Binder design against a Halomonas DUF1311 domain-containing protein

The site on this target, a DUF1311 domain-containing protein from Halomonas, poses a mixed chemical problem. Its helices present tryptophan, isoleucine and methionine side chains beside loops carrying threonine and aspartate, so a binder must cover greasy surface without stranding polar groups. All structures and outcomes here are computed rather than measured, with binding changes reflecting how a model rates each variant's interface.

Target: MNYIVGLILTFATLPAFASDTAQDCENAMSTMEINQCAQLELGTAEADMQRYLDAVLNEHEADAALVESIQQAQESWEGYRQAHCDAVYTQWRDGTIRGVMSLSCKKQLTQARTHTLWESFLVTMEGESLLPEPEH

Starting minibinder: MEDKEVLWENATPSLIAELNRDLKTGKLFFEAYEKKDPGKIFRFDTLEEMDKWLTEKTPGDEDLQFAVKHMVQEAKEVIEAVKRQ

The predicted pose of the binder on its target:
């Protein structure tokens, strides 16, 4: 009786956790915490926009002309976001918070863009949608 | 004219704030003013007094309210750093 023992790879892997789980943004007080929270909130808004954009492109994948037009609009919007929030940075140029104001500007525009993508391309004429209305 | 050392300064589009050391006494004090009226400078002996004055300038402006809170936190961090010297 010969047993061949297969190697069972048992990993006790630590869960990868994002640095955002280590930051309590509701209670952010230090300058470092406020800056980290602004970056985190923008990153969350960008991930959410990408999820809605992916759904838009998938929903309309059979219409190549529409997909190309939506992608072109998205690229133009990205340029607008940068330019507008550069103006916000300039408005605040004498303050050390200018970077946080620019990040907040980008977050707000990104949340608004997500809603526009949903409203324009994910809501049917009957008022149904594949994803819920964005909360922002 | 000025027996002070400027330890920290910051601004919004409408407000200027400073944390200073009085060179004669070594004591910290604050100055703040509105950019539209730069000849009228207010002085405060405590961070809390300056915070109140700055905050009173922010009604209806959430960005300015947030900025004032951040300015006050920065000033607090500078005060703590100075105390470690």
């Amino acid at each position: 009786m010969n047993y061949i023992v297969g190697l069972i790879l048992t990993f006790a892997t630590l869960p990868a956790f994002a640095s955002d789980t280590a930051q309590d943004c509701e209670n952010a007080m230090s300058t470092m915490e406020i800056n980290q929270c602004a970056q985190l909130e923008l990153g969350t808004a960008e991930a959410d926009m990408q999820r809605y954009l992916d759904a838009v492109l998938n929903e309309h994948e059979a219409d190549a002309a529409l997909v190309e037009s939506i992608q072109q609009a998205q690229e133009s919007w990205e340029g607008y976001r940068q330019a507008h929030c550069d103006a916000v940075y300039t408005q605040w140029r004498d303050g050390t918070i200018r970077g946080v104001m620019s990040l907040s500007c980008k977050k707000q525009l990104t949340q608004a863009r997500t809603h526009t993508l949903w409203e324009s391309f994910l809501v049917t004429m009957e008022g149904e949608s594949l994803l819920p209305e964005p909360e922002h | 004219m000025e027996d002070k050392e400027v330890l920290w300064e910051n601004a919004t589009p409408s407000l200027i704030a400073e944390l200073n050391r009085d060179l004669k006494t070594g004591k910290l004090f604050f100055e703040a003013y509105e950019k539209k009226d730069p000849g009228k400078i207010f002085r405060f002996d405590t961070l809390e007094e300056m915070d109140k004055w700055l905050t009173e300038k922010t009604p209806g402006d959430e960005d300015l309210q947030f900025a004032v809170k951040h300015m006050v936190q920065e000033a607090k961090e500078v005060i703590e750093a100075v105390k470690r010297q």

Every change is made in the binder, and the starting design is the first running best.

Design 1. With Asn10→Ala, Gln73→Ser and Glu77→Leu, predicted binding weakens sharply. The model cannot place this variant reliably, so only the old contacts offer clues. The binder's Asn10, on its first strand, hydrogen-bonds to the target's Thr96, backbone included, which an alanine side chain cannot do. Serine also shortens the reach from position 73 toward the target's Met29.

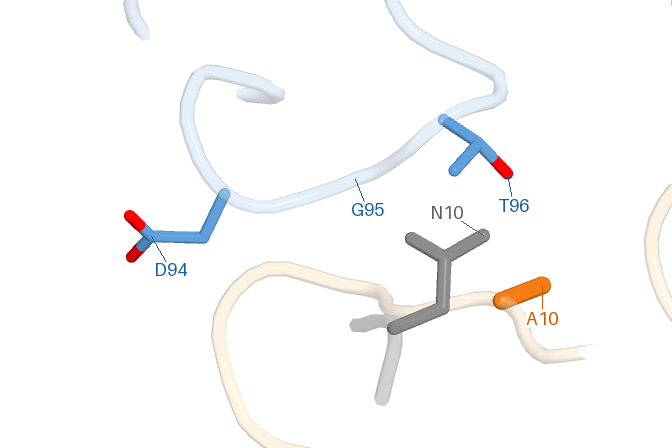
Asn10→Ala beside the target's Asp94, Gly95 and Thr96, with the old side chain gray, the new one orange and the target's residues blue. Here and below, any dashes link polar atoms that lie close in one sampled model; the text goes by what most predictions agree on, which may be fewer bonds.

Design 2. Under Pro13→Glu and Phe66→Thr, the modelled interface becomes much weaker. No dependable arrangement emerges. The binder's loop residue Pro13 rests against the target's Gln91 and Trp92, while Phe66, on the second helix, covers the target's Ile34, Ile97 and Met101. Both replacements bring polar groups to largely nonpolar contacts, a plausible cost.

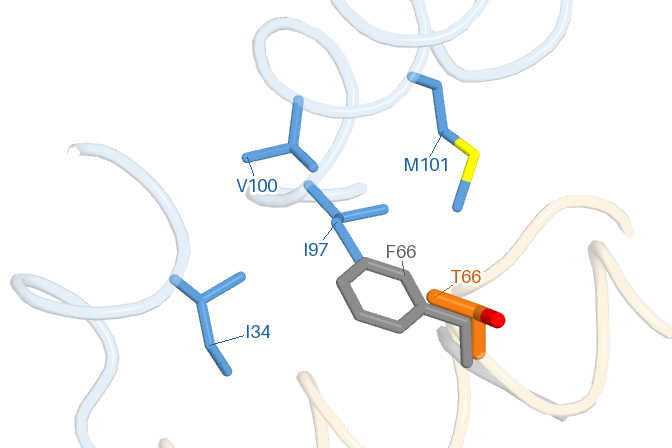
Phe66→Thr, laid onto the earlier pose, with the target's Ile34, Ile97, Val100 and Met101.

Design 3. Next to the running best, the variant with Pro13→Tyr and Glu77→Asp is predicted to bind far worse. Its placement is uncertain. Glu77 only grazes the target's Ser30, so suspicion falls more on tyrosine, which adds bulk beside the target's Trp92 and gives up proline's backbone constraint.

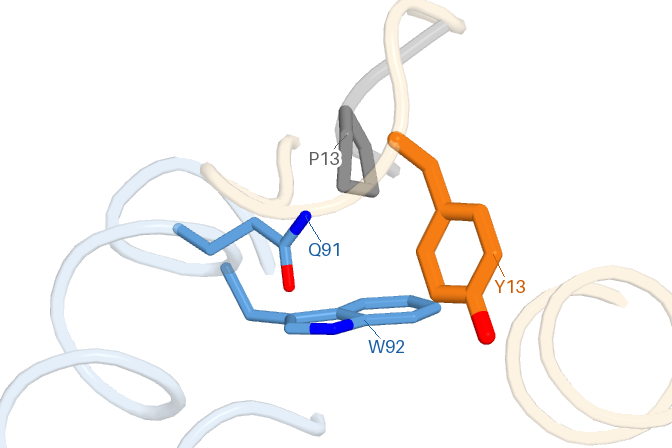
Pro13→Tyr, laid onto the earlier pose, with the target's Gln91 and Trp92.

Design 4. With Thr12→Phe, Ala67→Ile and His70→Leu, computed engagement with the target fades steeply. The model settles on no clear complex. The binder's Thr12 and Ala67 both lie against the target's Trp92, where larger side chains may not fit. Leucine also removes the ring that meets the target's Thr31, Ile34 and Ile97.

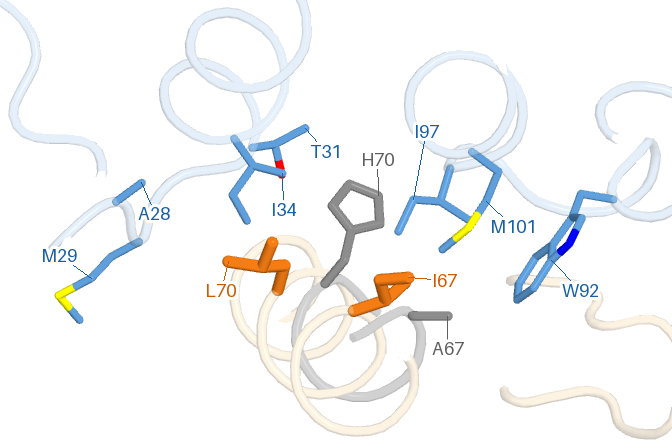
His70→Leu and Ala67→Ile, laid onto the earlier pose, with the target's Thr31, Ile34, Trp92 and Ile97.

Design 5. The predicted outcome for Asn10→Arg, Pro13→Leu and Phe66→Val is a large loss. No trustworthy geometry results. Arginine can donate hydrogen bonds but may be too long to copy asparagine's grip on the target's Thr96, and valine offers the target's hydrophobic patch less surface than phenylalanine.

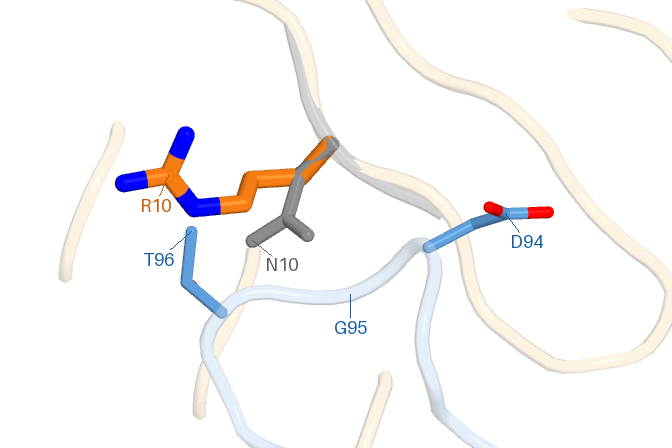
Asn10→Arg, laid onto the earlier pose, with the target's Asp94, Gly95 and Thr96.

Design 6. Combining Ala67→Tyr with Glu77→Gln is expected to disfavor complex formation strongly. The docking is unresolved. The binder's Ala67 tucks against the target's Trp92 and Ile97, and tyrosine, like isoleucine earlier, probably needs more room than is available.

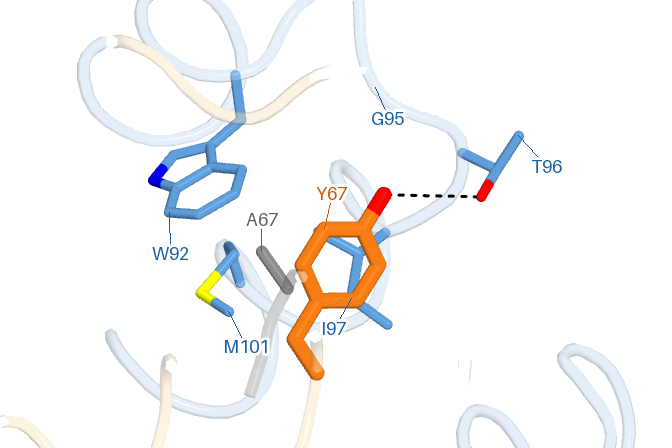
Ala67→Tyr with the target's Trp92, Thr96, Ile97 and Met101.

Design 7. With Ala11→Lys, Asp63→Ser and Glu74→Asp, predicted binding drops a long way. The binder has no well-defined position. Aspartate keeps the charge of Glu74 but may fall short of its hydrogen bond to the target's Thr96. Lysine replaces a compact contact with the target's Asp94, and any charge attraction fails to rescue the combination.

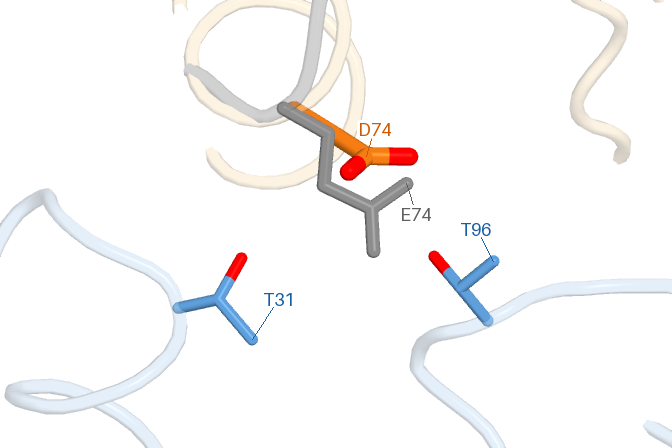
Glu74→Asp with the target's Thr31 and Thr96.

Design 8. Under Phe66→Tyr, Glu74→Pro and Glu77→Arg, the computed interface becomes far weaker. The placement is again unreliable. Proline cannot keep the side-chain hydrogen bond to the target's Thr96 and may distort the binder's helix, so this says little about tyrosine at 66 by itself.

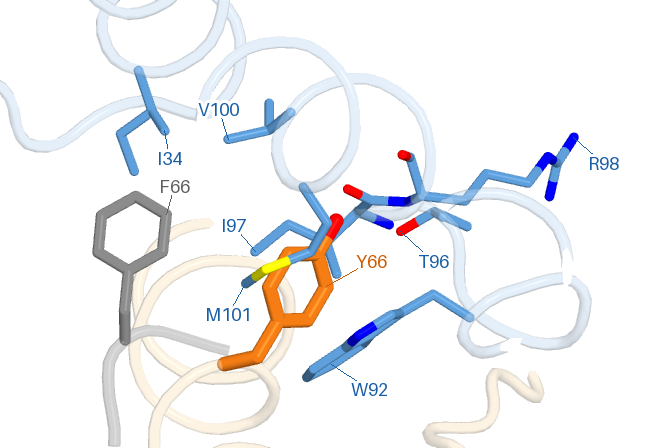
Phe66→Tyr, laid onto the earlier pose, with the target's Ile34, Ile97, Val100 and Met101.

Design 9. The variant with Pro13→Ala and His70→Leu is predicted to bind much worse than the running best. It yields no convincing complex. Each change removes a ring, one facing the target's Gln91 and Trp92, the other its Thr31, Ile34 and Ile97. Either could be responsible.

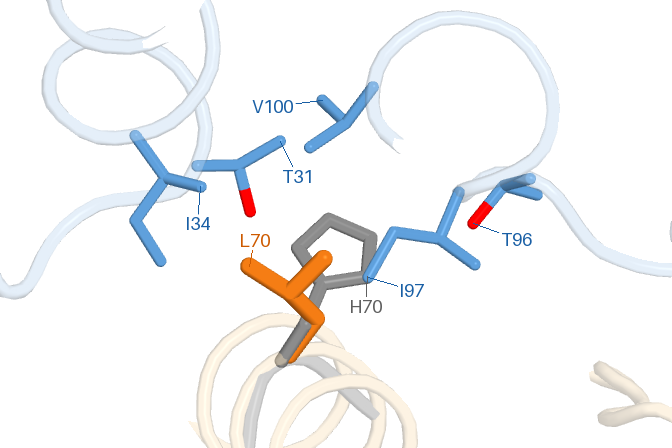
His70→Leu, laid onto the earlier pose, with the target's Thr31, Ile34, Thr96 and Ile97.

Design 10. With Asp63→Pro and Val78→Ala, modelled engagement intensifies. The binder's Asp63 lies against the target's Met101, whereas proline just brushes Met101 and Trp92. Position 78 has no consistent target contact either way. Removing a charge beside nonpolar groups may help, although the contacts do not clearly explain the gain. Both changes carry forward into the new running best.

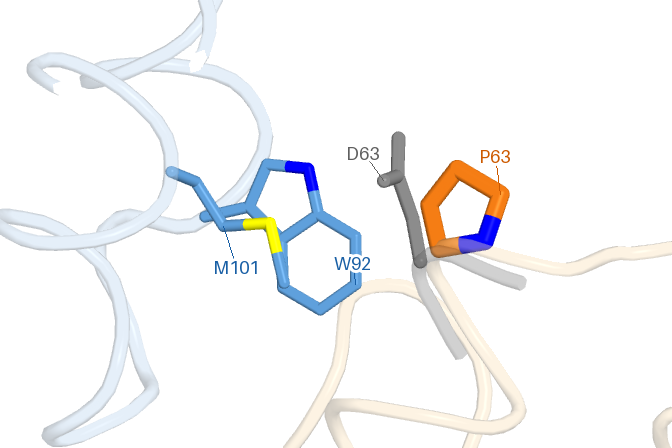
Asp63→Pro with the target's Trp92 and Met101.

Design 11. The predicted outcome for Leu64→Val and Gln73→Val is a loss. The binder's Val64 sits more fully on the target's Trp92, and position 73 moves from the target's Met29 to Ser30 and Thr31. The binder's Phe66 trades the target's Ile34 for Val100 and Met101. Its His70 loses a hydrogen bond to the target's Thr31, present in the running best, which may outweigh the new packing.

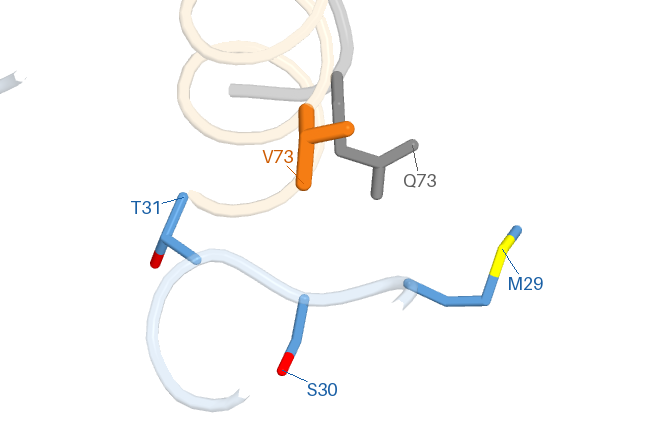
Gln73→Val with the target's Met29, Ser30 and Thr31.

Design 12. Together, Phe66→Leu and His70→Arg are expected to disfavor the complex heavily. The model finds no secure fit. Both aromatic rings over the target's Ile34 and Ile97 disappear, and arginine brings a flexible, charged side chain to a surface that may prefer flat rings.

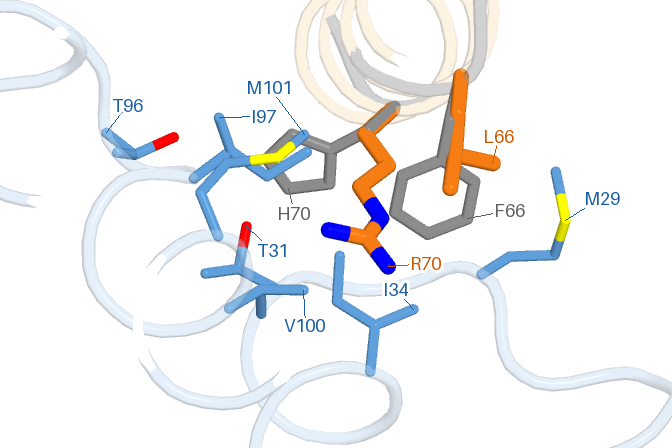
His70→Arg and Phe66→Leu, laid onto the earlier pose, with the target's Thr31, Ile34, Thr96 and Ile97.

Design 13. With Pro13→Val and Lys35→Leu, predicted binding weakens greatly. The arrangement cannot be trusted. The binder's loop residue Lys35 forms a salt bridge with the target's Asp94 that leucine cannot replace, and the proline against the target's Trp92 is lost as well.

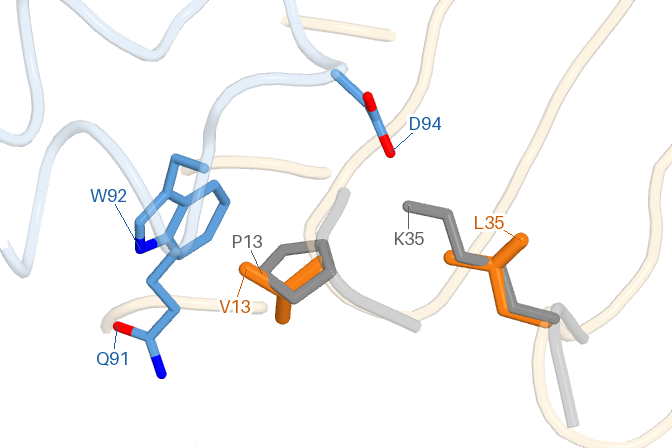
Pro13→Val and Lys35→Leu, laid onto the earlier pose, with the target's Gln91, Trp92 and Asp94.

Design 14. Under Leu15→Met, Pro63→Leu and Phe66→Lys, the modelled interface becomes much weaker. The binder shifts, with Leu63 meeting the target's Met101 and Ser104 and position 15 still making no lasting contact. Position 66 leaves the target's Ile34 and Ile97 and puts a positive charge near the target's Lys107, which probably repels it. The binder's His70 also loses its hydrogen bond to the target's Thr31.

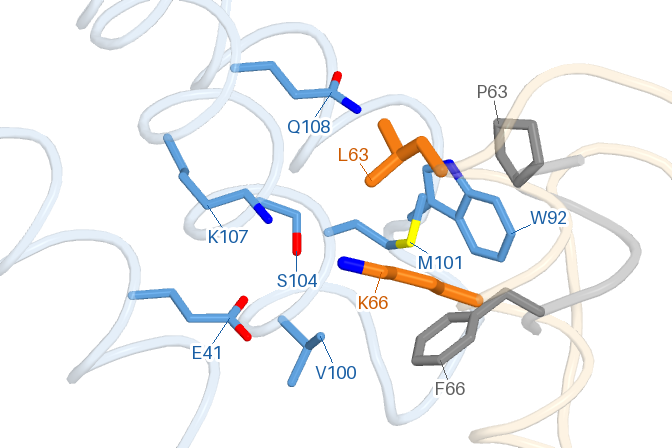
Phe66→Lys and Pro63→Leu with the target's Trp92, Met101, Ser104 and Lys107.

Design 15. Next to the running best, the variant with Leu64→Glu and His70→Tyr is predicted to bind better. Position 64 only skims the target's Trp92 before and after. Tyrosine keeps a ring against the target's Thr31, Ile34 and Ile97, and hydrogen-bonds to Asn35 instead of Thr31. That mix of flat surface and polar tip plausibly suits the site, even as the binder's Phe66 slides from the target's Ile34 to Val100. Both changes carry forward.

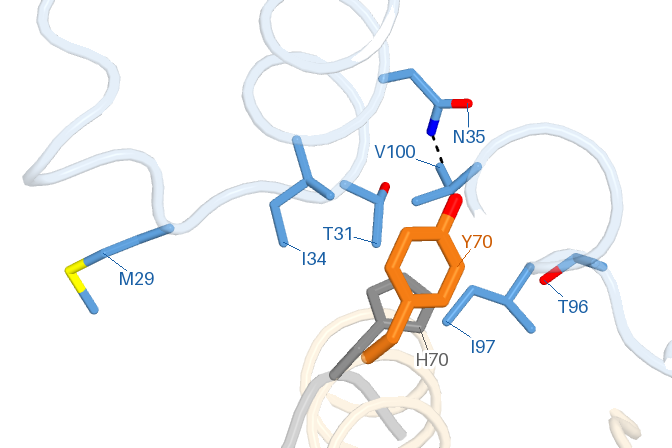
His70→Tyr with the target's Thr31, Ile34, Asn35 and Ile97.

Design 16. With Ala11→Gly, Gln65→Glu and Ala78→Val, computed engagement strengthens. Alanine's packing on the target's Asp94 gives way to a backbone-to-backbone hydrogen bond, perhaps because glycine lets the strand approach more closely. The binder's Thr12 and Pro13 regain contacts with the target's Trp92 and Gln91, respectively, and its Ile16 now meets the target's Asp94. Positions 65 and 78 make no sustained target contact, but indirect effects remain possible. All three changes carry forward, restoring the original Val78.

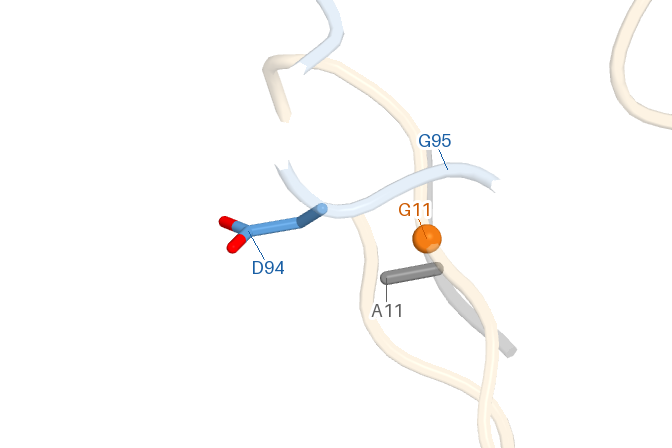
Ala11→Gly with the target's Asp94 and Gly95.

Design 16 is the best overall, with a confidently modelled interface and far better predicted binding than the start. Its net changes are Ala11→Gly, Asp63→Pro, Leu64→Glu, Gln65→Glu and His70→Tyr.

Final sequence: MEDKEVLWENGTPSLIAELNRDLKTGKLFFEAYEKKDPGKIFRFDTLEEMDKWLTEKTPGDEPEEFAVKYMVQEAKEVIEAVKRQ

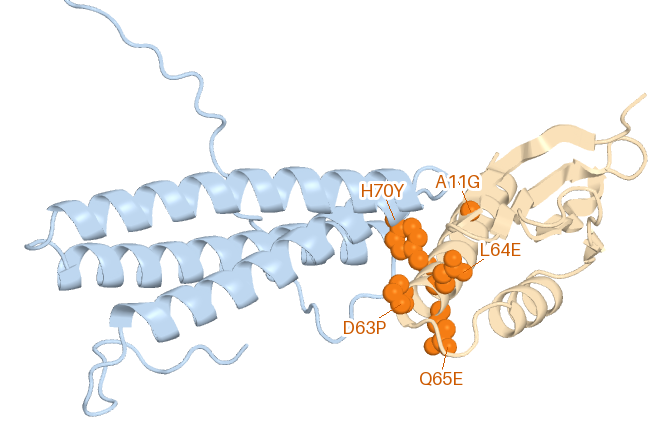
The whole final complex, with the target pale blue, the binder pale orange and the side chains that differ from the start as orange spheres.

No change is tested alone, so the lessons for individual positions are inferences. Along the target's Asp94–Thr96 loop, the predictions favor well-matched polar partners from the binder: Asn10 and Glu74 hydrogen-bonding to Thr96, and Lys35 and the Gly11 backbone engaging Asp94. Around the target's Trp92, they favor the binder's compact Thr12, Pro13, Pro63 and Ala67, with Glu64 alongside. Over the target's Ile97, they favor aromatic rings, Phe66 and Tyr70, the latter also covering the target's Ile34 and reaching Asn35. At the edge, the binder's polar Gln73 and Glu77 meet the target's Met29–Thr31 stretch.

The predictions argue against bulk at binder positions 12 and 67, a nonaromatic side chain at 70, and replacing Pro13 or Phe66, especially with a positive charge near the target's Lys107. They also discourage giving up the polar links to the target's Asp94 and Thr96.